# Fitting a helical minibinder to a DUF3558 protein

An arginine on a target loop stands beside an aspartate on a strand, placing opposite charges at a site otherwise rich in small and hydrophobic side chains. The target is a DUF3558 domain-containing protein from Pseudonocardiaceae, and the 75-residue binder meets it with two helices. Every structure and binding effect described here is inferred by computation, not observed.

Target sequence: MAPRTTLAAIISGTLILTATTACTDTSTADRVGGPVGSGVTGPPHTSPGRQVRDQDGARDGVEQRRGGRAPGAIVLGDLDRPRDARQVGAPFDPCSVTWQDFPPAVRPTDGKPHPPALRSPGKDDPFDVRCAFDGVGTIRIPTDGAAGGPVGGYFLTSVVWGTRLNADPAARAGSVAKTWSGKPGLQARVDDAKSGPGCVGLARLAHGVAGVSVTNGLFPGVDPCAVVDSVLTAITARTP

Starting binder: QSDKEKSEKEALARIRERMQEAANQLARLEEDDDDDDDEFGGASSARRAALQERLDALIERFEDLVLIVQFSPRQ

Computed backbone of the complex, before any changes:
């Protein structure tokens, strides 16, 4: 039973020793882990999707609908609701991810609920179900010798699943092969000045592919790929 | 392809600018409210809620587009 993993890991240990100096770099401590904004409660009913409401199809607080009343007609508004994991046959629910699956630095800290937001995939999206975990916060960016004014930060995560996603690292330039809980896939860092720092991960499951997309808008000290790792590890550990 | 991807990235940049503006306005509003610790005024609360709603809508548009860029097949 000789693990081969190998000394490279130990050499990484030396690498870590150099990072210790950066580690003492003190937490400038501006991790704003409190997403704000989507304090909307009501897991199935997230931010304003585009919904076509027949004037009162959603009467009275939108509880259950009696779509398909006696005439068998389908009320158009009911067709606009986002489809969930059960309806698309996904082996896990992207909205069952919780903030405990995220690193602490990006978890909400304002004491409010931040429910996952089930969203409809667009017509051209290669996934079949999507759930969003959005964070917004106030960030202070120090300036030379003076305190900076407050700016807004955002940290956006989407968890998806689909059968048309491609987790083969060879199919995506710039990606690296990765494995989470025994599930092979890819990870690709996104460094695009227009969209901000981010990361994408795709893991092959027994059925379909799980995906995580992260965009970090000004949250200090947060590596988007470490967040992808944390969330995909949680997903793959509980999904065949 | 290259032209479509360029157009999508330009749209991302414009949405991101508006997101950043809305987020900054919300951050400044929260700083001002910290000084008052107590407010009965519905106007300040309503303004905060309106900014939050606008930011949420912009975030949704940004996410719809960035996921296309990040997950889209080559066609």

That arginine and aspartate are the target's Arg119 and Asp134. Throughout, residues numbered above 100 belong to the target, and the others to the binder. Each mutant is compared with the parent sequence, the best design up to that point.

## The hydrophobic pocket and the strands

For Asn24Asp, Arg28Trp and Phe71Leu together, predicted binding is about steady, and the parent stays. Phe71, on helix 2, fills a target pocket that includes Phe127, Val160, Leu165, Val200 and Leu202. The smaller leucine reaches only Pro126, Phe127 and Leu165. On helix 1, Asp24 keeps the hydrogen bond to the Gly152 backbone, while Trp28 settles against Gly149 and Pro150, perhaps offsetting the emptier pocket.

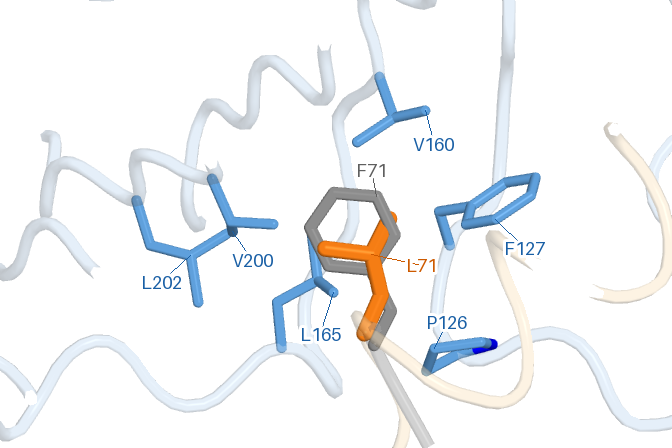
Phe71Leu near target Phe127, Val160 and Leu165, with the old side chain gray, the new one orange and target residues blue. Throughout, dashed lines are the polar contacts of just the one model drawn; the discussion ignores those that don't recur across predictions.

Computationally, the binder carrying Ala23Val, Gln52Leu and Ile59Ser binds more favorably than the parent, and it becomes the new parent sequence. The pose shifts. Val23 extends alanine's contact with Gly152 to Gly153 and Tyr154. Ser59 still touches Leu156 but also hydrogen-bonds to Arg119 and Asp134, so a small hydroxyl may suit this charged spot better than isoleucine. Leu52 only grazes His114. The credit cannot be divided among the three.

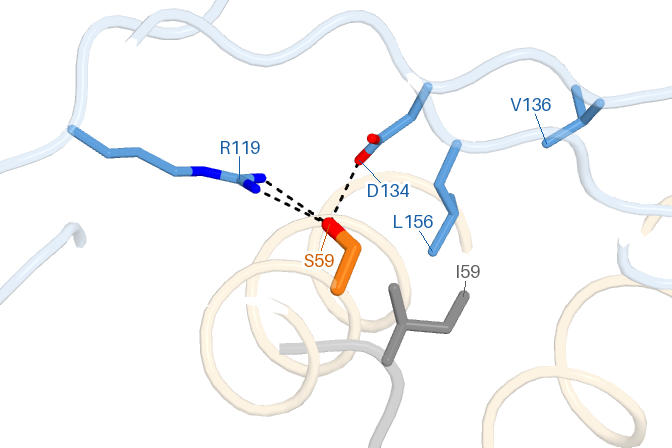
Ile59Ser beside target Arg119, Asp134 and Leu156.

If the parent receives Arg16Ile, Asn24Tyr and Phe71Leu, it is expected to bind far less strongly. No reliable pose emerges. In the parent, Arg16 and Asn24 hydrogen-bond to the backbones of Ala193 and Gly152. Since Leu71 was tolerated in different company, losing these helix 1 anchors is a plausible cause.

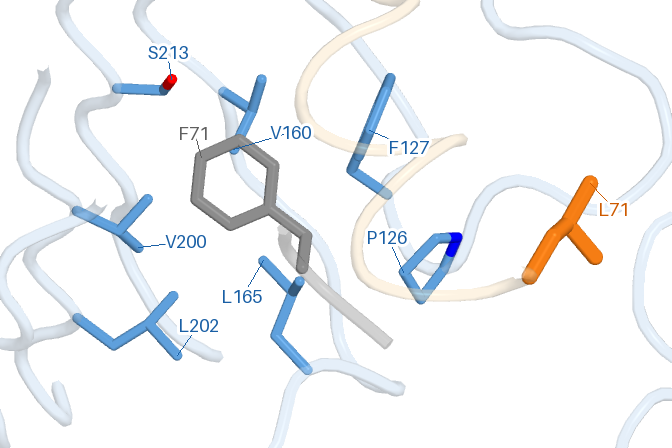
Phe71Leu among target Phe127, Val160, Val200 and Leu202.

## The charged patch and its flanks

For Lys9Gln, Glu63Gln and Leu67Glu, modelled binding is lower. Glu63, in the middle of helix 2, forms salt bridges with Arg119 and Arg130, whereas neutral glutamine keeps just a hydrogen bond to Arg119. Glu67 picks up Arg130, but Glu60 lets go of it. Gln9 rests on Lys194 as lysine did. Moving the negative charge along the helix seems a poor trade.

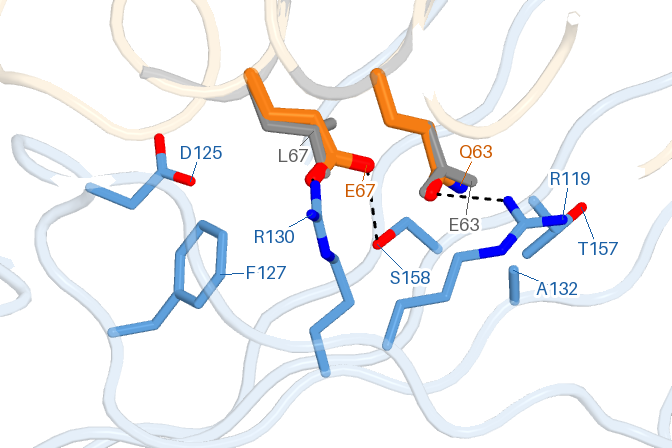
Glu63Gln and Leu67Glu near target Arg119, Phe127, Arg130 and Ser158.

The mutant with Glu31Ile, Asp56Asn and Gln70Glu compares very unfavorably with the parent in the calculation. Ile31 still lies on Pro150. Asn56 exchanges a salt bridge to Arg119 for a hydrogen bond. Glu70 keeps its bonds to Arg172 and Ser213 but leaves Val200. These modest changes hardly explain so large a drop, although a partly buried carboxylate at 70 could be costly.

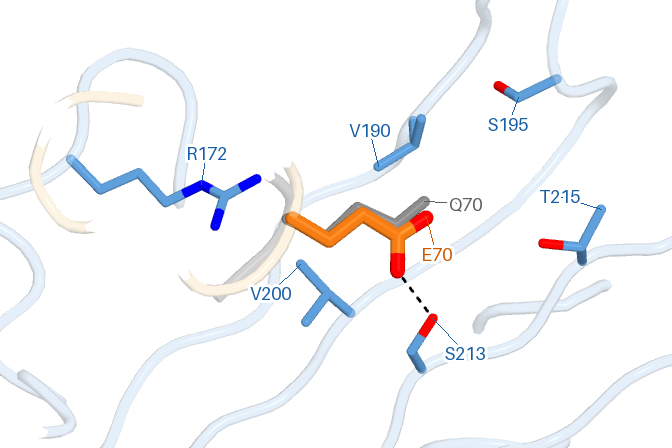
Gln70Glu near target Arg172, Val200 and Ser213.

With Leu12His, Arg16Met and Glu31Leu, all on helix 1, the binder is predicted to hold less strongly. His12 only brushes Lys194, where leucine packed, and Leu31 keeps the Pro150 contact. Met16 lies against Tyr154 and Ser195 but cannot donate arginine's hydrogen bond to the Ala193 backbone, which may be part of the cost.

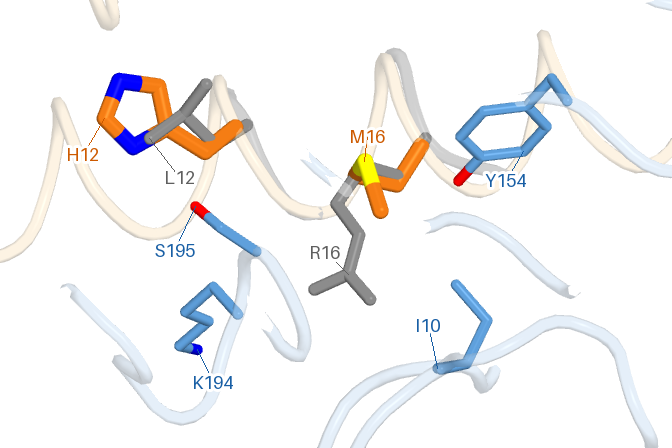
Arg16Met and Leu12His near target Tyr154, Lys194 and Ser195.

For Glu30Gln, Glu60Lys and Val66Thr, computed binding is lower. Lys60 still leans on Arg119, but the salt bridge to Arg130 is gone, and a positive charge now faces the arginines, probably unfavorably. Thr66 loses valine's contact with Ser195, while Gln30 moves from the edge of Thr138 to Asp110.

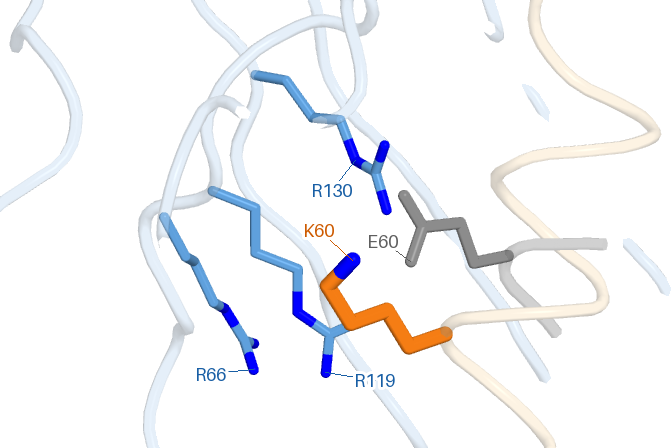
Glu60Lys beside target Arg119 and Arg130.

Computationally, the binder carrying Asp56Asn, Gln70Lys and Gln75Asp binds comparably to the parent, which is retained. Asn56 gives up the Arg119 salt bridge, and Glu60 loses its bridge to Arg130. Lys70 may compensate by adding hydrogen bonds to Thr215 and the Val214 backbone. Position 75 makes no lasting contact either way. Asn56 is tolerable here, which points toward Ile31 or Glu70 in the earlier mutant that shared it.

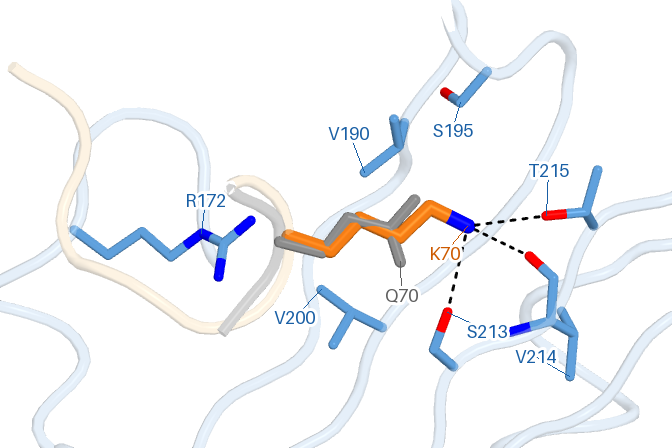
Gln70Lys near target Ser213, Val214 and Thr215.

## Helix 2 and the tail

If Asp56Arg, Ser72Gly and Gln75Gly are introduced, binding is expected to be much weaker. Arg56 pairs with Asp134 in place of Arg119, but the pose shifts, and Gln20 and Asn24 lose their hydrogen bonds to Gly152. Gly72 gives up a faint touch on Pro126, and the glycines may loosen the tail. A new salt bridge can evidently come with losses far from the substitution.

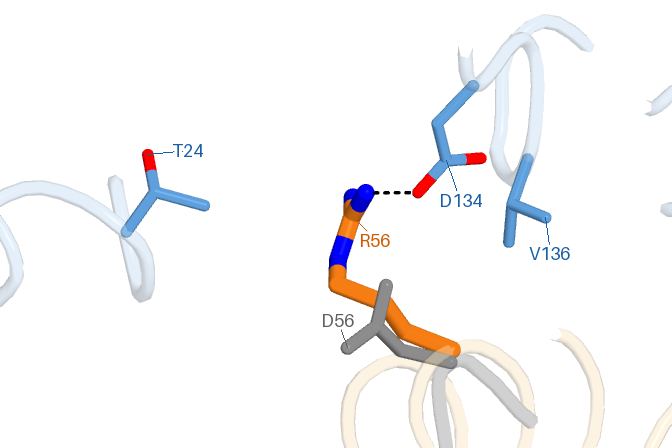
Asp56Arg beside target Asp134 and Val136.

For Arg16Trp, Glu60Arg and Phe71Asn, predicted binding is far lower. The complex has no dependable pose, so any explanation rests on the parent's contacts. Tryptophan replaces the arginine bonded to Ala193, arginine replaces the acid paired with Arg130, and a small polar amide replaces the ring in the hydrophobic pocket. Any of these could hurt.

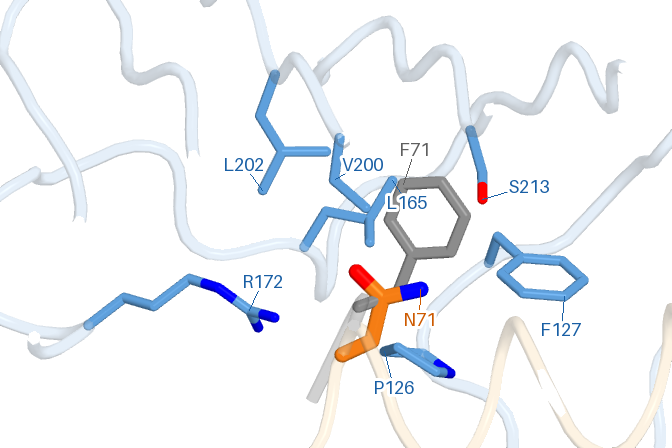
Phe71Asn near target Phe127, Leu165, Val200 and Leu202.

In the model, the binder carrying Asp56Asn, Gln70Phe and Arg74Asp binds much less favorably than the parent. Phe70 packs against Arg172 and Val190 but cannot hydrogen-bond to Ser213. As the pose shifts, Asn56 loses the backbone bond to Arg119, and Asp74 loses the tail's backbone bond to Ala171. A ring may be ill suited to the polar groups around position 70.

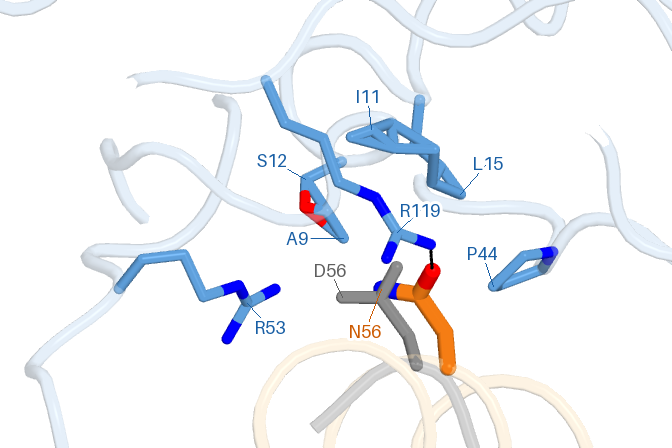
Asp56Asn near target Arg119.

Given Leu12Val, Glu63Val and Val66Ala, the binder is predicted to bind far less strongly. All three side chains shrink. Val63 merely skims Arg130 and Ser158, with no salt bridges, Val12 hardly reaches Lys194, and Ala66 leaves Ser195. The pose moves, breaking hydrogen bonds from Arg16, Asp56 and Ser59. Like Gln63, Val63 suggests that an acid belongs here.

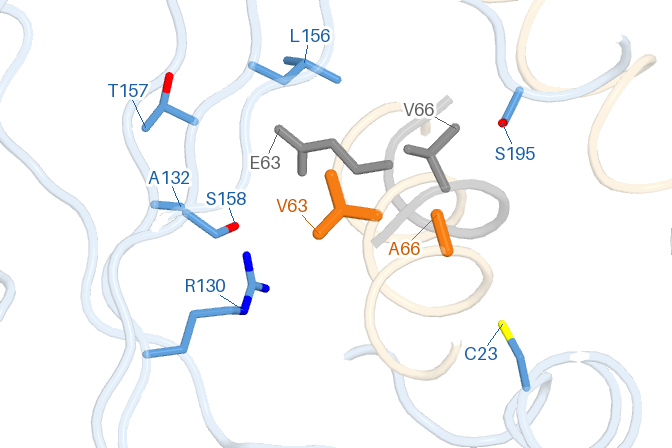
Glu63Val and Val66Ala near target Arg130, Ser158 and Ser195.

## Where the helices cross the strands

For Ala27Val, Leu52Val and Leu55Lys, computed binding is much lower. Val27 keeps Pro150 but trades Thr138 for Arg140, and Val52 loses its slight contact with His114. Lys55, replacing a lightly engaged leucine, gains a salt bridge to Asp134. In the shifted pose, Val23 leaves Gly153 and Tyr154, and Asp56 loses its backbone bond to Arg119. Extra bulk at 27 or the new charge at 55 may displace the helices.

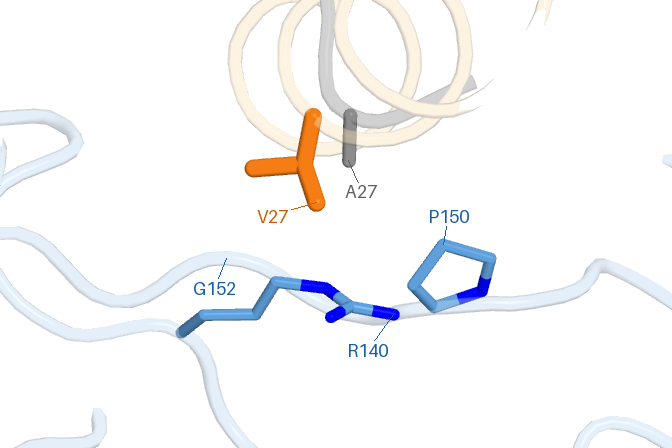
Ala27Val near target Arg140, Pro150 and Gly152.

Computationally, the mutant with Arg16Tyr, Glu31Tyr and Glu60Gln binds far less favorably than the parent. Tyr16 spreads over Tyr154 and Lys194 through Gly196 but lacks the Ala193 hydrogen bond. Gln60 bonds to Arg119 and loses the Arg130 salt bridge, while Tyr31 stays on Pro150. Helix 1 shifts, taking Leu12 off Lys194 and Met19 off Leu156. Broader packing apparently does not replace the polar contacts.

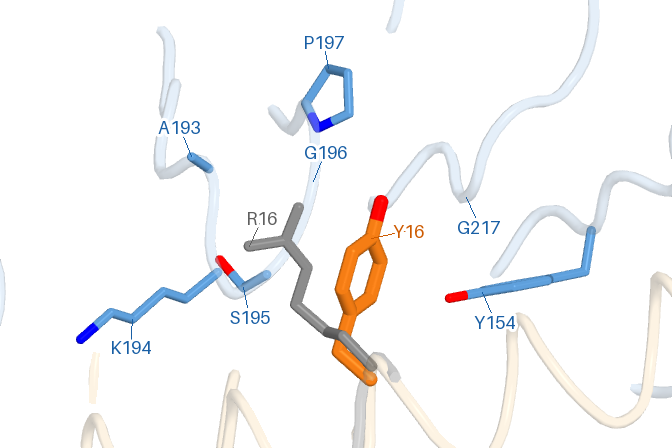
Arg16Tyr against target Tyr154, Lys194, Ser195 and Gly196.

## The pocket rim and the strand face

If the parent takes Gln70Met, Phe71His and Arg74Glu, it is expected to bind much more weakly. No trustworthy pose results. Methionine cannot reproduce glutamine's hydrogen bond to Ser213, and histidine brings polarity into the hydrophobic pocket, both plausible costs. The effect of Glu74 on the Ala171 contact is unknown.

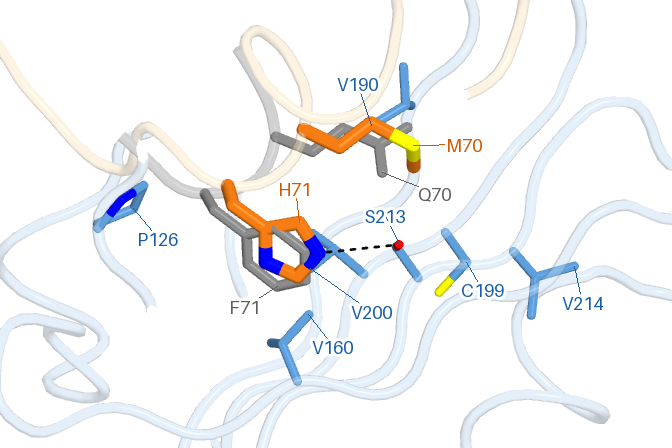
Gln70Met and Phe71His near target Val160, Val190, Val200 and Ser213.

For Val23Leu, Ser59Ile and Arg74Asp, modelled binding is lower. Leu23 reaches Val136 but loses Gly153, and Asp74 has no stable contact. Restoring Ile59 removes the hydrogen bonds to Arg119 and Asp134, and several contacts of the starting pose return, including Lys9 with Asp192. This supports a role for Ser59 without isolating it.

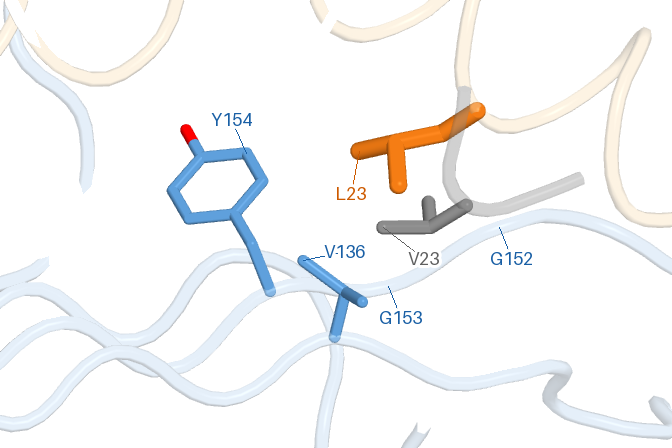
Val23Leu near target Val136, Gly152, Gly153 and Tyr154.

Computationally, the binder carrying Ala13Arg, Gln70Arg and Arg74Asp binds more favorably than the parent and replaces it. Arg70 keeps the bonds to Arg172 and Ser213, adds others to Ser195, Thr215 and the Val214 backbone, and packs on Val190. Asp74 keeps the Ala171 backbone bond and gains one to Ala173. Position 13 makes no lasting contact before or after. Because Asp74 also appears in weaker mutants, Arg70 is the likelier contributor, and it may help seat the tail.

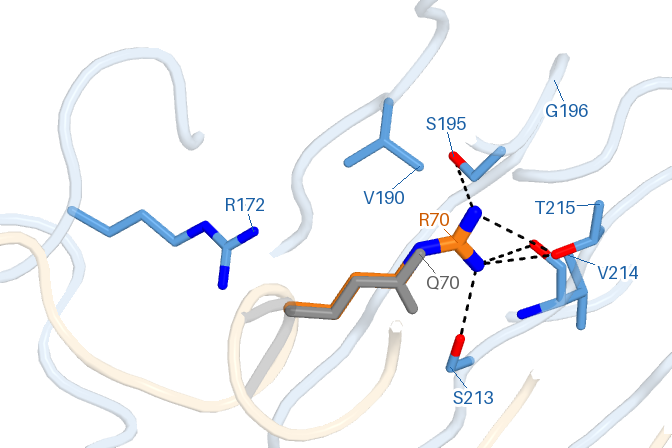
Gln70Arg among target Ser195, Ser213, Val214 and Thr215.

## What the target asks of a binder

That mutant is the best design overall and is predicted to bind better than the start. It carries Ala13Arg, Ala23Val, Gln52Leu, Ile59Ser, Gln70Arg and Arg74Asp.

Final binder: QSDKEKSEKEALRRIRERMQEAVNQLARLEEDDDDDDDEFGGASSARRAALLERLDALSERFEDLVLIVRFSPDQ

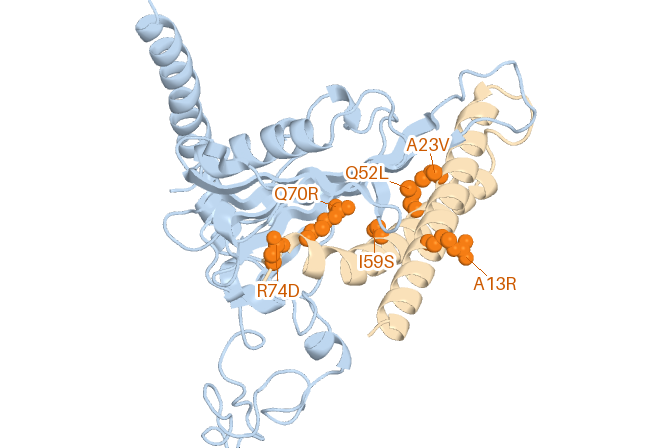
The final complex, with the target pale blue, the binder pale orange and side chains that differ from the start as orange spheres.

Since substitutions always come in groups, each preference is an inference. On helix 2, the predictions favor acids at 60 and 63 facing target Arg119 and Arg130, with a small hydroxyl at 59 linking Arg119 and Asp134. Position 56 takes aspartate and can tolerate asparagine. Position 70 suits a long, positive hydrogen-bond donor reaching Ser213 and Thr215. Position 71 suits a hydrophobe, with phenylalanine filling the pocket more fully than leucine.

On helix 1, they favor arginine at 16 for the Ala193 backbone, compact valine and alanine at 23 and 27, and polar side chains at 20 and 24 for the Gly152 backbone.

They disfavor positive charges at 55, 56 and 60, neutral residues at 63, acidic or hydrophobic residues at 70, polar residues at 71, and hydrophobic or aromatic replacements for Arg16.